The target, a transcriptional regulator of the HxlR family from Pseudomonadota: MVPAKTENTNTKNAQGAFVHGRPYTKTPSGPLFTPCAPHSVLARLGDKWTILVISHLAVAPGHRLRFTVLKAGIEGITQRMLTLTLRNLERDGLLRRYQYPEVPARVEYELTDMGASMLPALEGFTLWIHENWRRIEGNRRDYDEAALEG

The starting design, a minibinder of 72 residues: DIDELEREFGSRARLIAVFKRQGDSFMTQFHKLLLVLRIRRYLREKKGIEPTDEELMEIVDELIRRAEERMQ

Co-folded model of the target and the binder:
């Protein structure tokens, strides 16, 4: 048998609880015990909704907006997607959440300095995509046509 | 004043017009917001002016409109 990294082991539940006492060479298999790898941050922060949330906050006075203003300002975002995006950003320390005891509750979000510092890097990456996108489309078409003929 | 901004930012406005023609909502929205930030800094540092967010977005939209006209 070839186990996928011998499974299983330093497992935690969603609340960050117990880790199995298996030998250190075992690979953890619980969803809670996933160390923050640099590439996982890259994948999360390359999400278009993440980029648009950060950008809207950066434009706003004080880098701070209400949830309802963010949702109205981001074309195409659903409430569910905005909520998930904001939660992830708060978890990573890229923004800060404020809740006021009103009815209905008023919630605001403020971009941190670290969050704002991402914008130049994101701009460079997206410009590269634009500079190359038509070439990529053409190459895909040529590849697909050649495969169809072969 | 808008003519000066067009000289300074016209190439970026043309890029956004291309994204808009392609129907790429994400690239259009993202780069419009980046342009707002660049124009805000330029006006503050070079002219001592601090426009509102709405005024800045109106300026960006006008620059993009001019770029669209020149593409035809």
């Amino acid at each position: 048998m070839v186990p996928a990294k011998t499974e299983n082991t330093n497992t935690k539940n969603a609340q960050g609880a117990f880790v199995h006492g298996r030998p250190y060479t075992k690979t953890p298999s619980g969803p809670l015990f996933t160390p923050c790898a640099p590439h996982s941050v890259l994948a999360r922060l390359g999400d278009k909704w993440t980029i648009l949330v950060i950008s809207h906050l950066a434009v706003a006075p004080g880098h701070r907006l209400r949830f309802t203003v963010l949702k109205a300002g981001i074309e195409g975002i659903t409430q569910r997607m905005l909520t998930l995006t904001l939660r992830n950003l708060e978890r990573d320390g890229l923004l800060r959440r404020y809740q006021y005891p009103e009815v209905p509750a008023r919630v605001e979000y403020e971009l941190t300095d670290m969050g704002a510092s991402m914008l130049p890097a994101l701009e460079g990456f997206t410009l590269w995509i634009h500079e190359n996108w038509r070439r990529i489309e053409g190459n895909r078409r040529d590849y697909d046509e050649a495969a169809l003929e072969g | 004043d808008i003519d000066e901004l067009e000289r300074e930012f016209g190439s970026r406005a043309r890029l956004i017009a291309v994204f808009k023609r392609q129907g790429d909502s994400f690239m259009t929205q993202f780069h419009k917001l980046l342009l707002v930030l660049r124009i805000r800094r330029y006006l503050r540092e070079k002219k001592g002016i601090e426009p509102t967010d709405e005024e800045l977005m109106e300026i960006v939209d006008e620059l993009i409109r001019r770029a669209e006209e020149r593409m035809q």

The site on the target was mostly helical. One side ran from Lys48 to Val59, with the loop residues Pro61 and Glu75 nearby, and the other ran from Leu119 to Glu137. The binder laid its second helix across both sides, while its first helix met the target around Leu127 and His130 and its third reached Pro61. All structures and binding effects described here came from computation, and none was measured.

## Proline at position 30

Introduced into the starting design, proline in place of Phe30 was a large setback for predicted binding. From the binder's second helix, the phenylalanine had rested against the target's Ile51, Leu122, Glu123 and Thr126, bridging the two sides of the site. The mutant could not be placed reliably on the target. Proline both removes the ring and tends to break a helix, so either effect could have been responsible. The starting design remained the current lead.

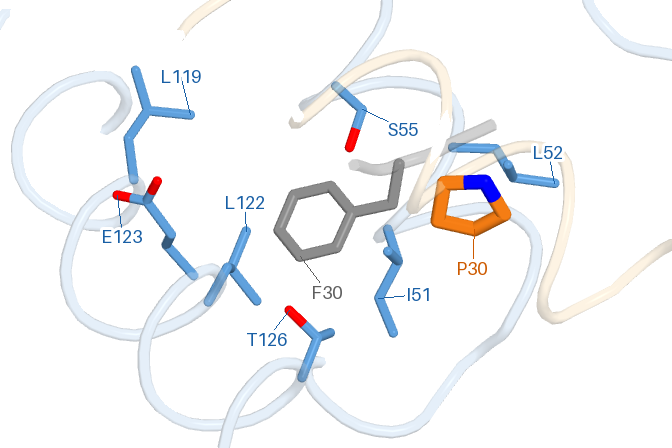
Proline (orange) in place of the binder's Phe30 (gray), with target residues in blue, including Ile51, Leu122, Glu123 and Thr126. In every panel, a dashed line is a polar contact in that particular model; the text counts only contacts that most of the models share.

## Proline at position 40

Our model estimated that proline in place of Arg40 diminished binding. The arginine had donated a hydrogen bond to the backbone of the target's Val59, whereas proline made no lasting contact. The binder's Leu34 and Asp53 also lost touch with the target's Leu119 and Pro61, respectively, which suggests a disturbance that spread beyond the swapped residue. The swap was dropped.

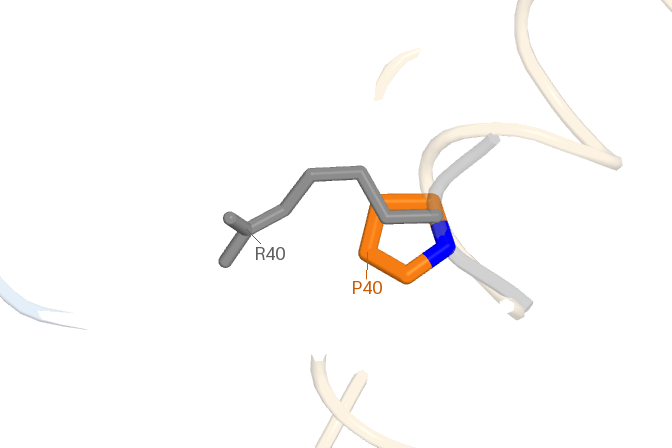
Proline in place of the binder's Arg40, with the earlier binder laid onto the new pose.

## Valine at position 30

The mutant with valine in place of Phe30 was predicted to engage the target far less strongly than the current lead did, and was set aside. As with proline, no dependable bound arrangement emerged. Valine is nonpolar but short, and its branched shape suits helices rather poorly. The simplest reading of both swaps is that this position needed a large side chain to span the target's Ile51 and Leu122.

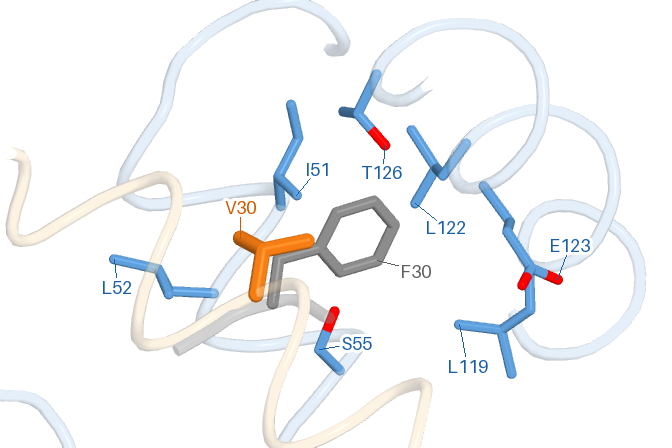
Valine in place of the binder's Phe30, with target residues including Ile51, Leu122 and Thr126.

## Threonine at position 53

Against the current lead, threonine in place of Asp53 won on predicted binding. In the binder's third helix, the aspartate had leaned on the target's Pro61. Threonine instead lay against the target's Val59 and hydrogen-bonded to its backbone, and the binder's Arg40 gained packing against the same valine. With a methyl and a hydroxyl, threonine plausibly suited a spot offering a greasy side chain beside an exposed backbone. This mutant became the current lead.

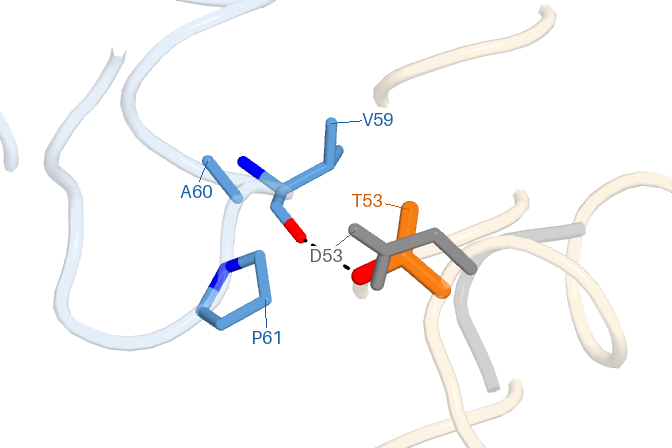
Threonine in place of the binder's Asp53, beside the target's Val59, Ala60 and Pro61.

## Valine at position 26

With valine in place of Phe26, the modelled complex was about equally stable. The ring had touched the target's Lys48, Ile51, Leu52 and Thr126, and valine kept only Lys48, while the binder's Phe30 picked up the target's Ser55. A smaller nonpolar group apparently sufficed here, in contrast to position 30. With no gain, the current lead kept Phe26.

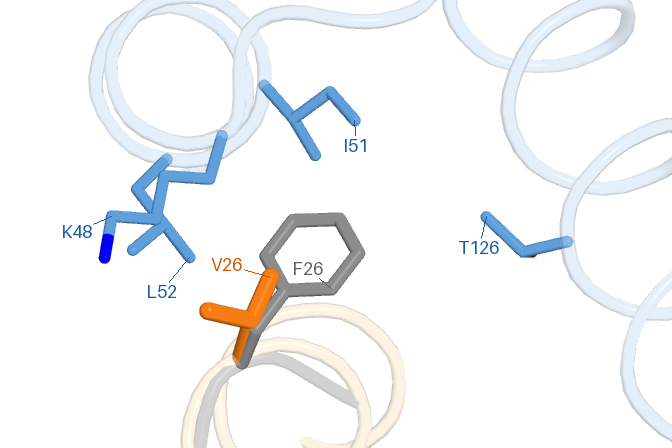
Valine in place of the binder's Phe26, with the target's Lys48, Ile51, Leu52 and Thr126.

## Glutamine at position 19

Introduced into the first helix, glutamine in place of Phe19 was a neutral change for computed binding. Phenylalanine had lain against the target's His130, which glutamine only grazed, and the binder's Arg40 lost its packing with the target's Val59. Neither contact seems to have contributed much. The swap was not kept.

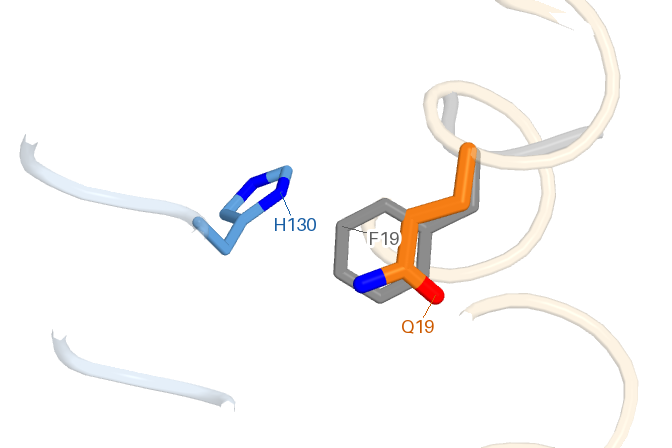
Glutamine in place of the binder's Phe19, near the target's His130.

## Glutamate at position 18

Our model estimated that glutamate in place of Val18 left binding essentially unchanged. Valine had just brushed the target's His130, while glutamate formed a salt bridge with the target's Arg134. Charge pairs at the rim of an interface often repay little more than the cost of shedding water, which may explain the tie. Val18 stayed.

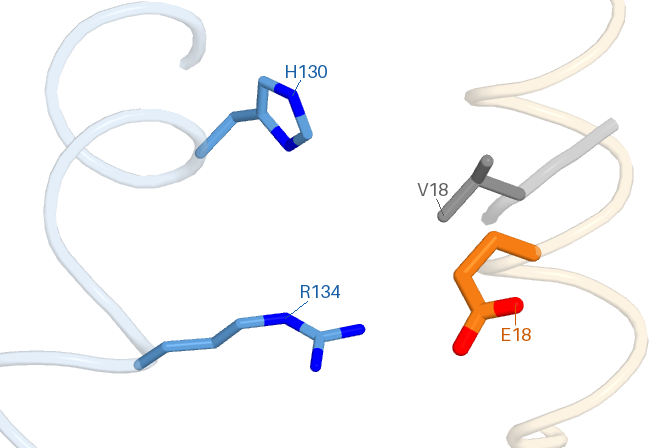
Glutamate in place of the binder's Val18, with the target's His130 and Arg134.

## Methionine at position 1

The mutant with methionine in place of Asp1 was predicted to engage the target more strongly than the current lead did. Neither residue, at the tip of the binder's chain, held any persistent contact with the target, so the contacts do not explain the gain. Met1 was carried forward alongside Thr53.

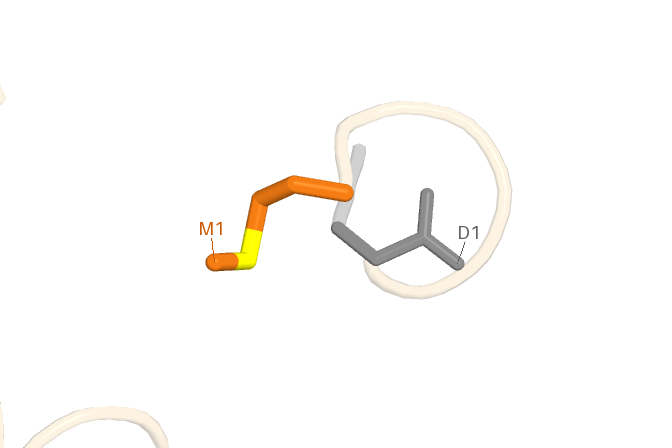
Methionine in place of the binder's Asp1, with no target residue close enough to draw.

## Aspartate at position 6

Against the current lead, aspartate in place of Glu6 likely tied on predicted binding. The swap shortened a side chain in the first helix and preserved its charge. Neither version engaged the target in a sustained way, consistent with the lack of effect, and Glu6 was retained.

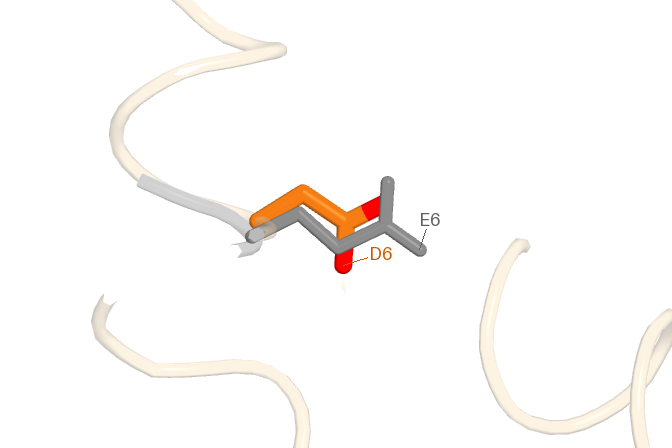
Aspartate in place of the binder's Glu6, with no target residue near enough to show.

## Phenylalanine at position 12

With phenylalanine in place of Arg12, the modelled complex was far more stable. Arginine had formed a salt bridge with the target's Glu123, whereas the ring settled on the target's Leu127 and His130. The binder's Ser11 gained packing and a hydrogen bond with that histidine, and its Arg14 came near the like-charged Arg134 of the target. Meanwhile the binder's Phe19, Met27 and Phe30 lost contact with the target's His130, Thr126 and Glu123, respectively.

So broad a change suggests that the binder resettled, and the gain may have owed as much to removing arginine as to adding a ring. This mutant became the current lead.

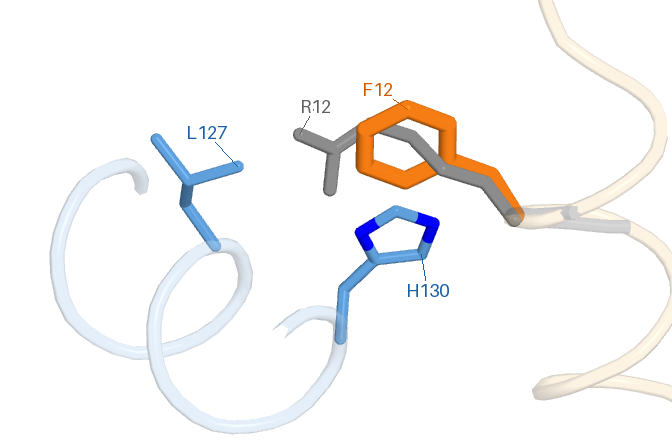
Phenylalanine in place of the binder's Arg12, by the target's Leu127 and His130, with the earlier binder laid onto the new pose.

## Histidine at position 26

Introduced into this binder, histidine in place of Phe26 was a large setback for predicted binding. Phenylalanine had covered the target's Lys48, Ile51 and Leu52. Histidine gave up Ile51, touched the target's Trp49 and hydrogen-bonded to the backbone of its Glu75. The binder's Ser11, Leu15 and Phe30 also lost packing with the target's His130, Ile129 and Phe125, respectively. A polar ring may have drawn this position toward polar partners and loosened the fit elsewhere. The swap was rejected.

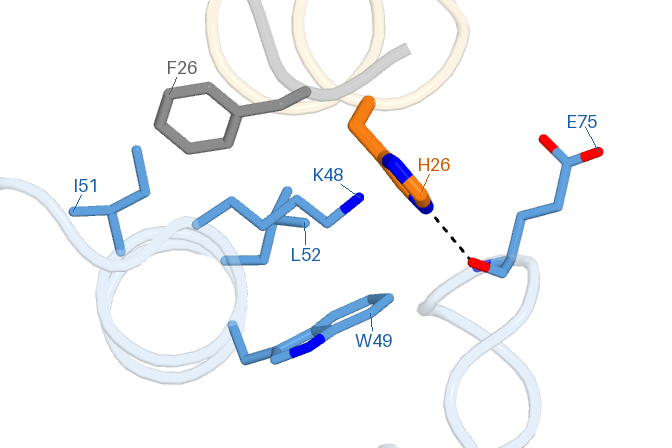
Histidine in place of the binder's Phe26, with the target's Lys48, Trp49, Ile51, Leu52 and Glu75.

## Threonine at position 18

Our model estimated that threonine in place of Val18 made no real difference to binding. In the current lead, valine rested on the target's Trp133, while the similarly sized threonine only skimmed that residue and the target's Glu137. The binder's Phe19 gained contact with the tryptophan, perhaps compensating, and its Arg38 lost a hydrogen bond to the target's Thr126. Valine again stayed.

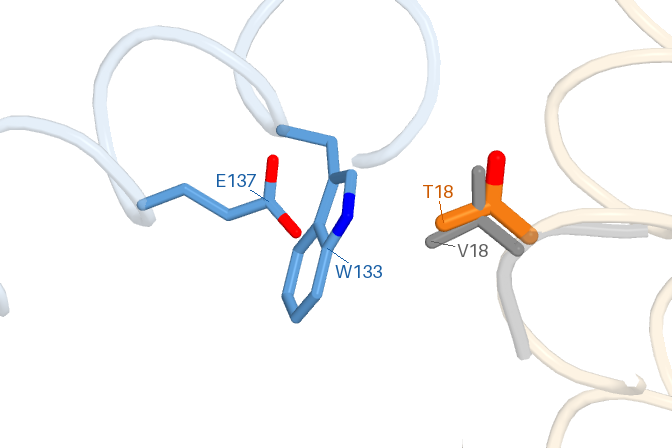
Threonine in place of the binder's Val18, near the target's Trp133 and Glu137.

## Tyrosine at position 29

The mutant with tyrosine in place of Gln29 was expected to engage the target less strongly than the current lead did. From the second helix, glutamine had fitted against the target's Leu52 and Glu75 and hydrogen-bonded to the latter's backbone. Tyrosine lost that bond and made only glancing contact with both. Its rigid ring probably could not follow the path of the slender, flexible glutamine, which was kept.

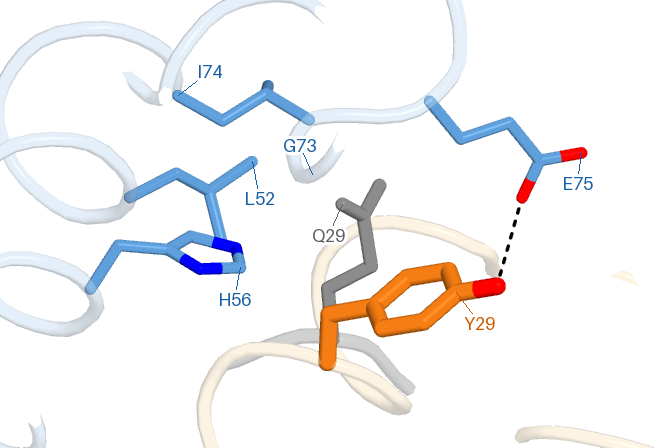
Tyrosine in place of the binder's Gln29, with target residues including Leu52, His56 and Glu75.

## Methionine at position 34

Against the current lead, methionine in place of Leu34 roughly tied on computed binding. In the second helix, methionine kept leucine's contacts with the target's Glu123 and Thr126 and extended to its Ser55 and Leu122. The binder's Leu37 gained packing with Glu123, but its Arg38 lost both packing and a salt bridge there. Gains and losses may have cancelled, and the swap was not adopted.

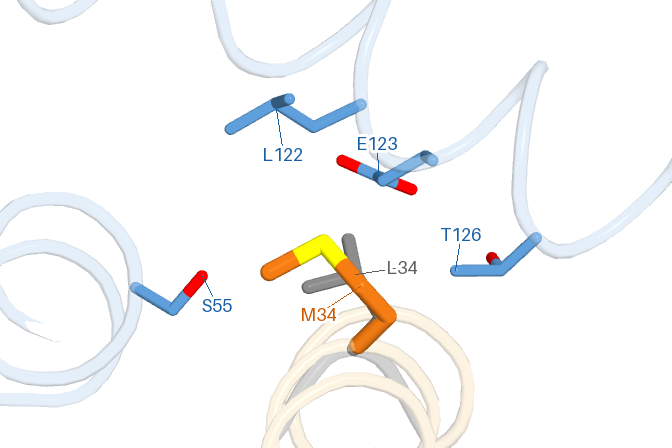
Methionine in place of the binder's Leu34, with the target's Ser55, Leu122, Glu123 and Thr126.

## Proline at position 38

With proline in place of Arg38, the modelled complex was far less stable. Arginine had held the target's Glu123 through packing, a salt bridge and a bond to its backbone, and had also hydrogen-bonded to the target's Thr126. No trustworthy placement was found for the mutant, which was discarded. Other mutants had lost some of these contacts without penalty, so damage to the second helix was a likely contributor, though losing them all together may also have mattered.

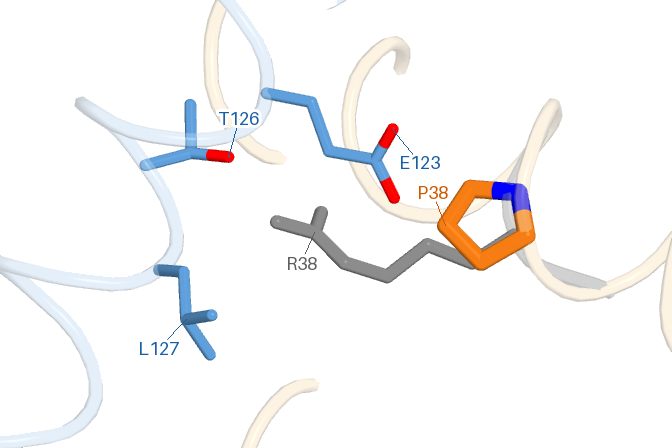
Proline in place of the binder's Arg38, laid onto the earlier design's pose, with the target's Glu123, Thr126 and Leu127.

## Glutamine at position 12

Introduced into the current lead, glutamine in place of Phe12 was a neutral change for predicted binding. Glutamine still lay on the target's His130 but left its Leu127, which the binder's Arg38 now touched, and the binder's Ser11 lost its packing with the histidine. An aromatic ring therefore seemed unnecessary, and the earlier gain may have come largely from replacing arginine with an uncharged residue. Phe12 was retained.

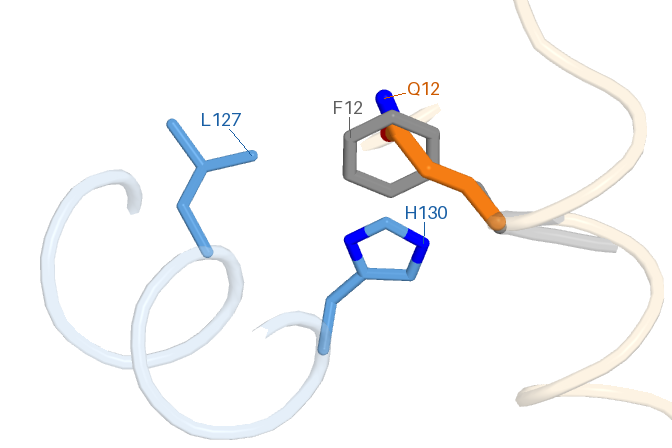
Glutamine in place of the binder's Phe12, beside the target's Leu127 and His130.

## Glutamine at position 26

Our model estimated that glutamine in place of Phe26 sharply diminished binding. Like histidine, it traded the target's Ile51 for Trp49 and a hydrogen bond to the Glu75 backbone. The binder's Gln29 gained hydrogen bonds to the target's His56 and Gly73 backbone but stopped packing against Glu75. The binder's Ser25 lost its bond to that glutamate, and its Phe30 again parted from the target's Phe125. New hydrogen bonds apparently could not make up for disturbed nonpolar packing, and the swap was dropped.

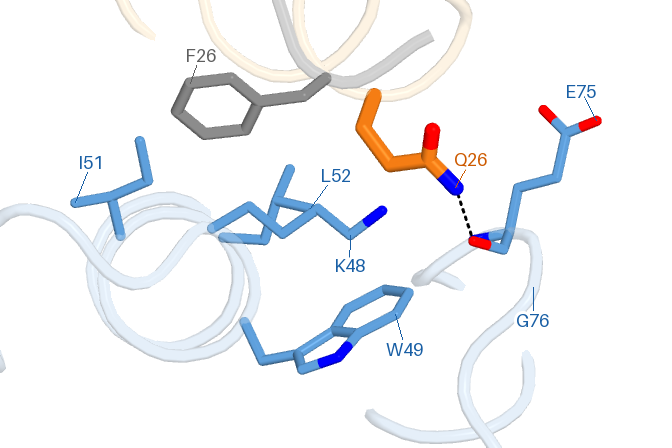
Glutamine in place of the binder's Phe26, with target residues including Lys48, Trp49, Ile51, Leu52 and Glu75.

## Lysine at position 14

The mutant with lysine in place of Arg14 was predicted to engage the target about as strongly as the current lead did. Both residues put a positive charge from the first helix near the target's Arg134, so any repulsion presumably persisted. The binder's Arg38 lost its hydrogen bond to the target's Thr126, again at no evident cost. The current lead was unchanged.

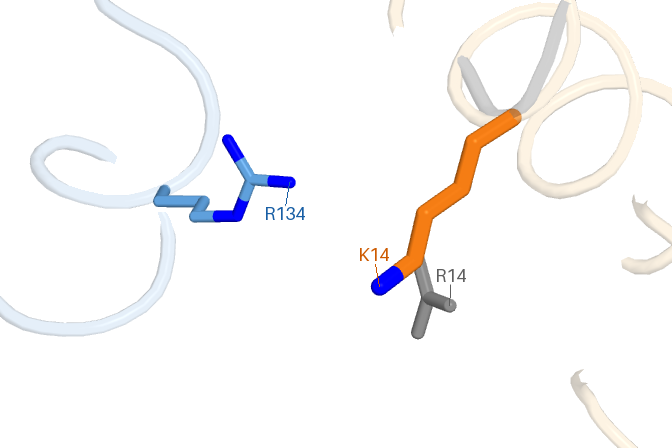
Lysine in place of the binder's Arg14, near the target's Arg134.

## What the predictions favored

The best design in the series carried methionine in place of Asp1, phenylalanine in place of Arg12 and threonine in place of Asp53. Its interface was modelled with confidence, and its predicted binding was far better than that of the starting design.

Its sequence: MIDELEREFGSFARLIAVFKRQGDSFMTQFHKLLLVLRIRRYLREKKGIEPTTEELMEIVDELIRRAEERMQ

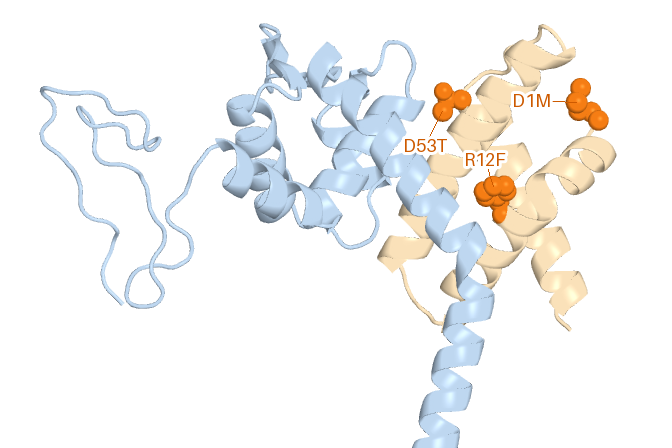
The whole final complex, with the target in pale blue, the binder in pale orange and the side chains that differ from the start as orange spheres.

The predictions favored an unbroken second helix with a nonpolar face. Binder position 30 called for a large hydrophobic side chain, with phenylalanine reaching the target's Ile51, Leu122, Phe125 and Thr126. Position 26 appeared to need nonpolar character more than size, although valine was tried only on an earlier lead. The binder's Leu33, Val36 and Leu37 gathered around the target's Val59 but were never varied, and position 34 accepted leucine or methionine.

Around that core, the preferred binder had glutamine at 29 and threonine at 53, each pairing close packing with a hydrogen bond to the target's backbone, and it kept arginines at 38 and 40. Position 12 did better with uncharged phenylalanine or glutamine against the target's His130 than with arginine. Methionine at 1 helped for reasons the contacts left open, while the swaps at 6, 14, 18 and 19 mattered little.

The predictions argued against proline in the second helix, a small residue at 30, a polar one at 26 and a bulky ring at 29. They also gave no reason to count on an added salt bridge or hydrogen bond alone, least of all when nonpolar packing was lost along the way.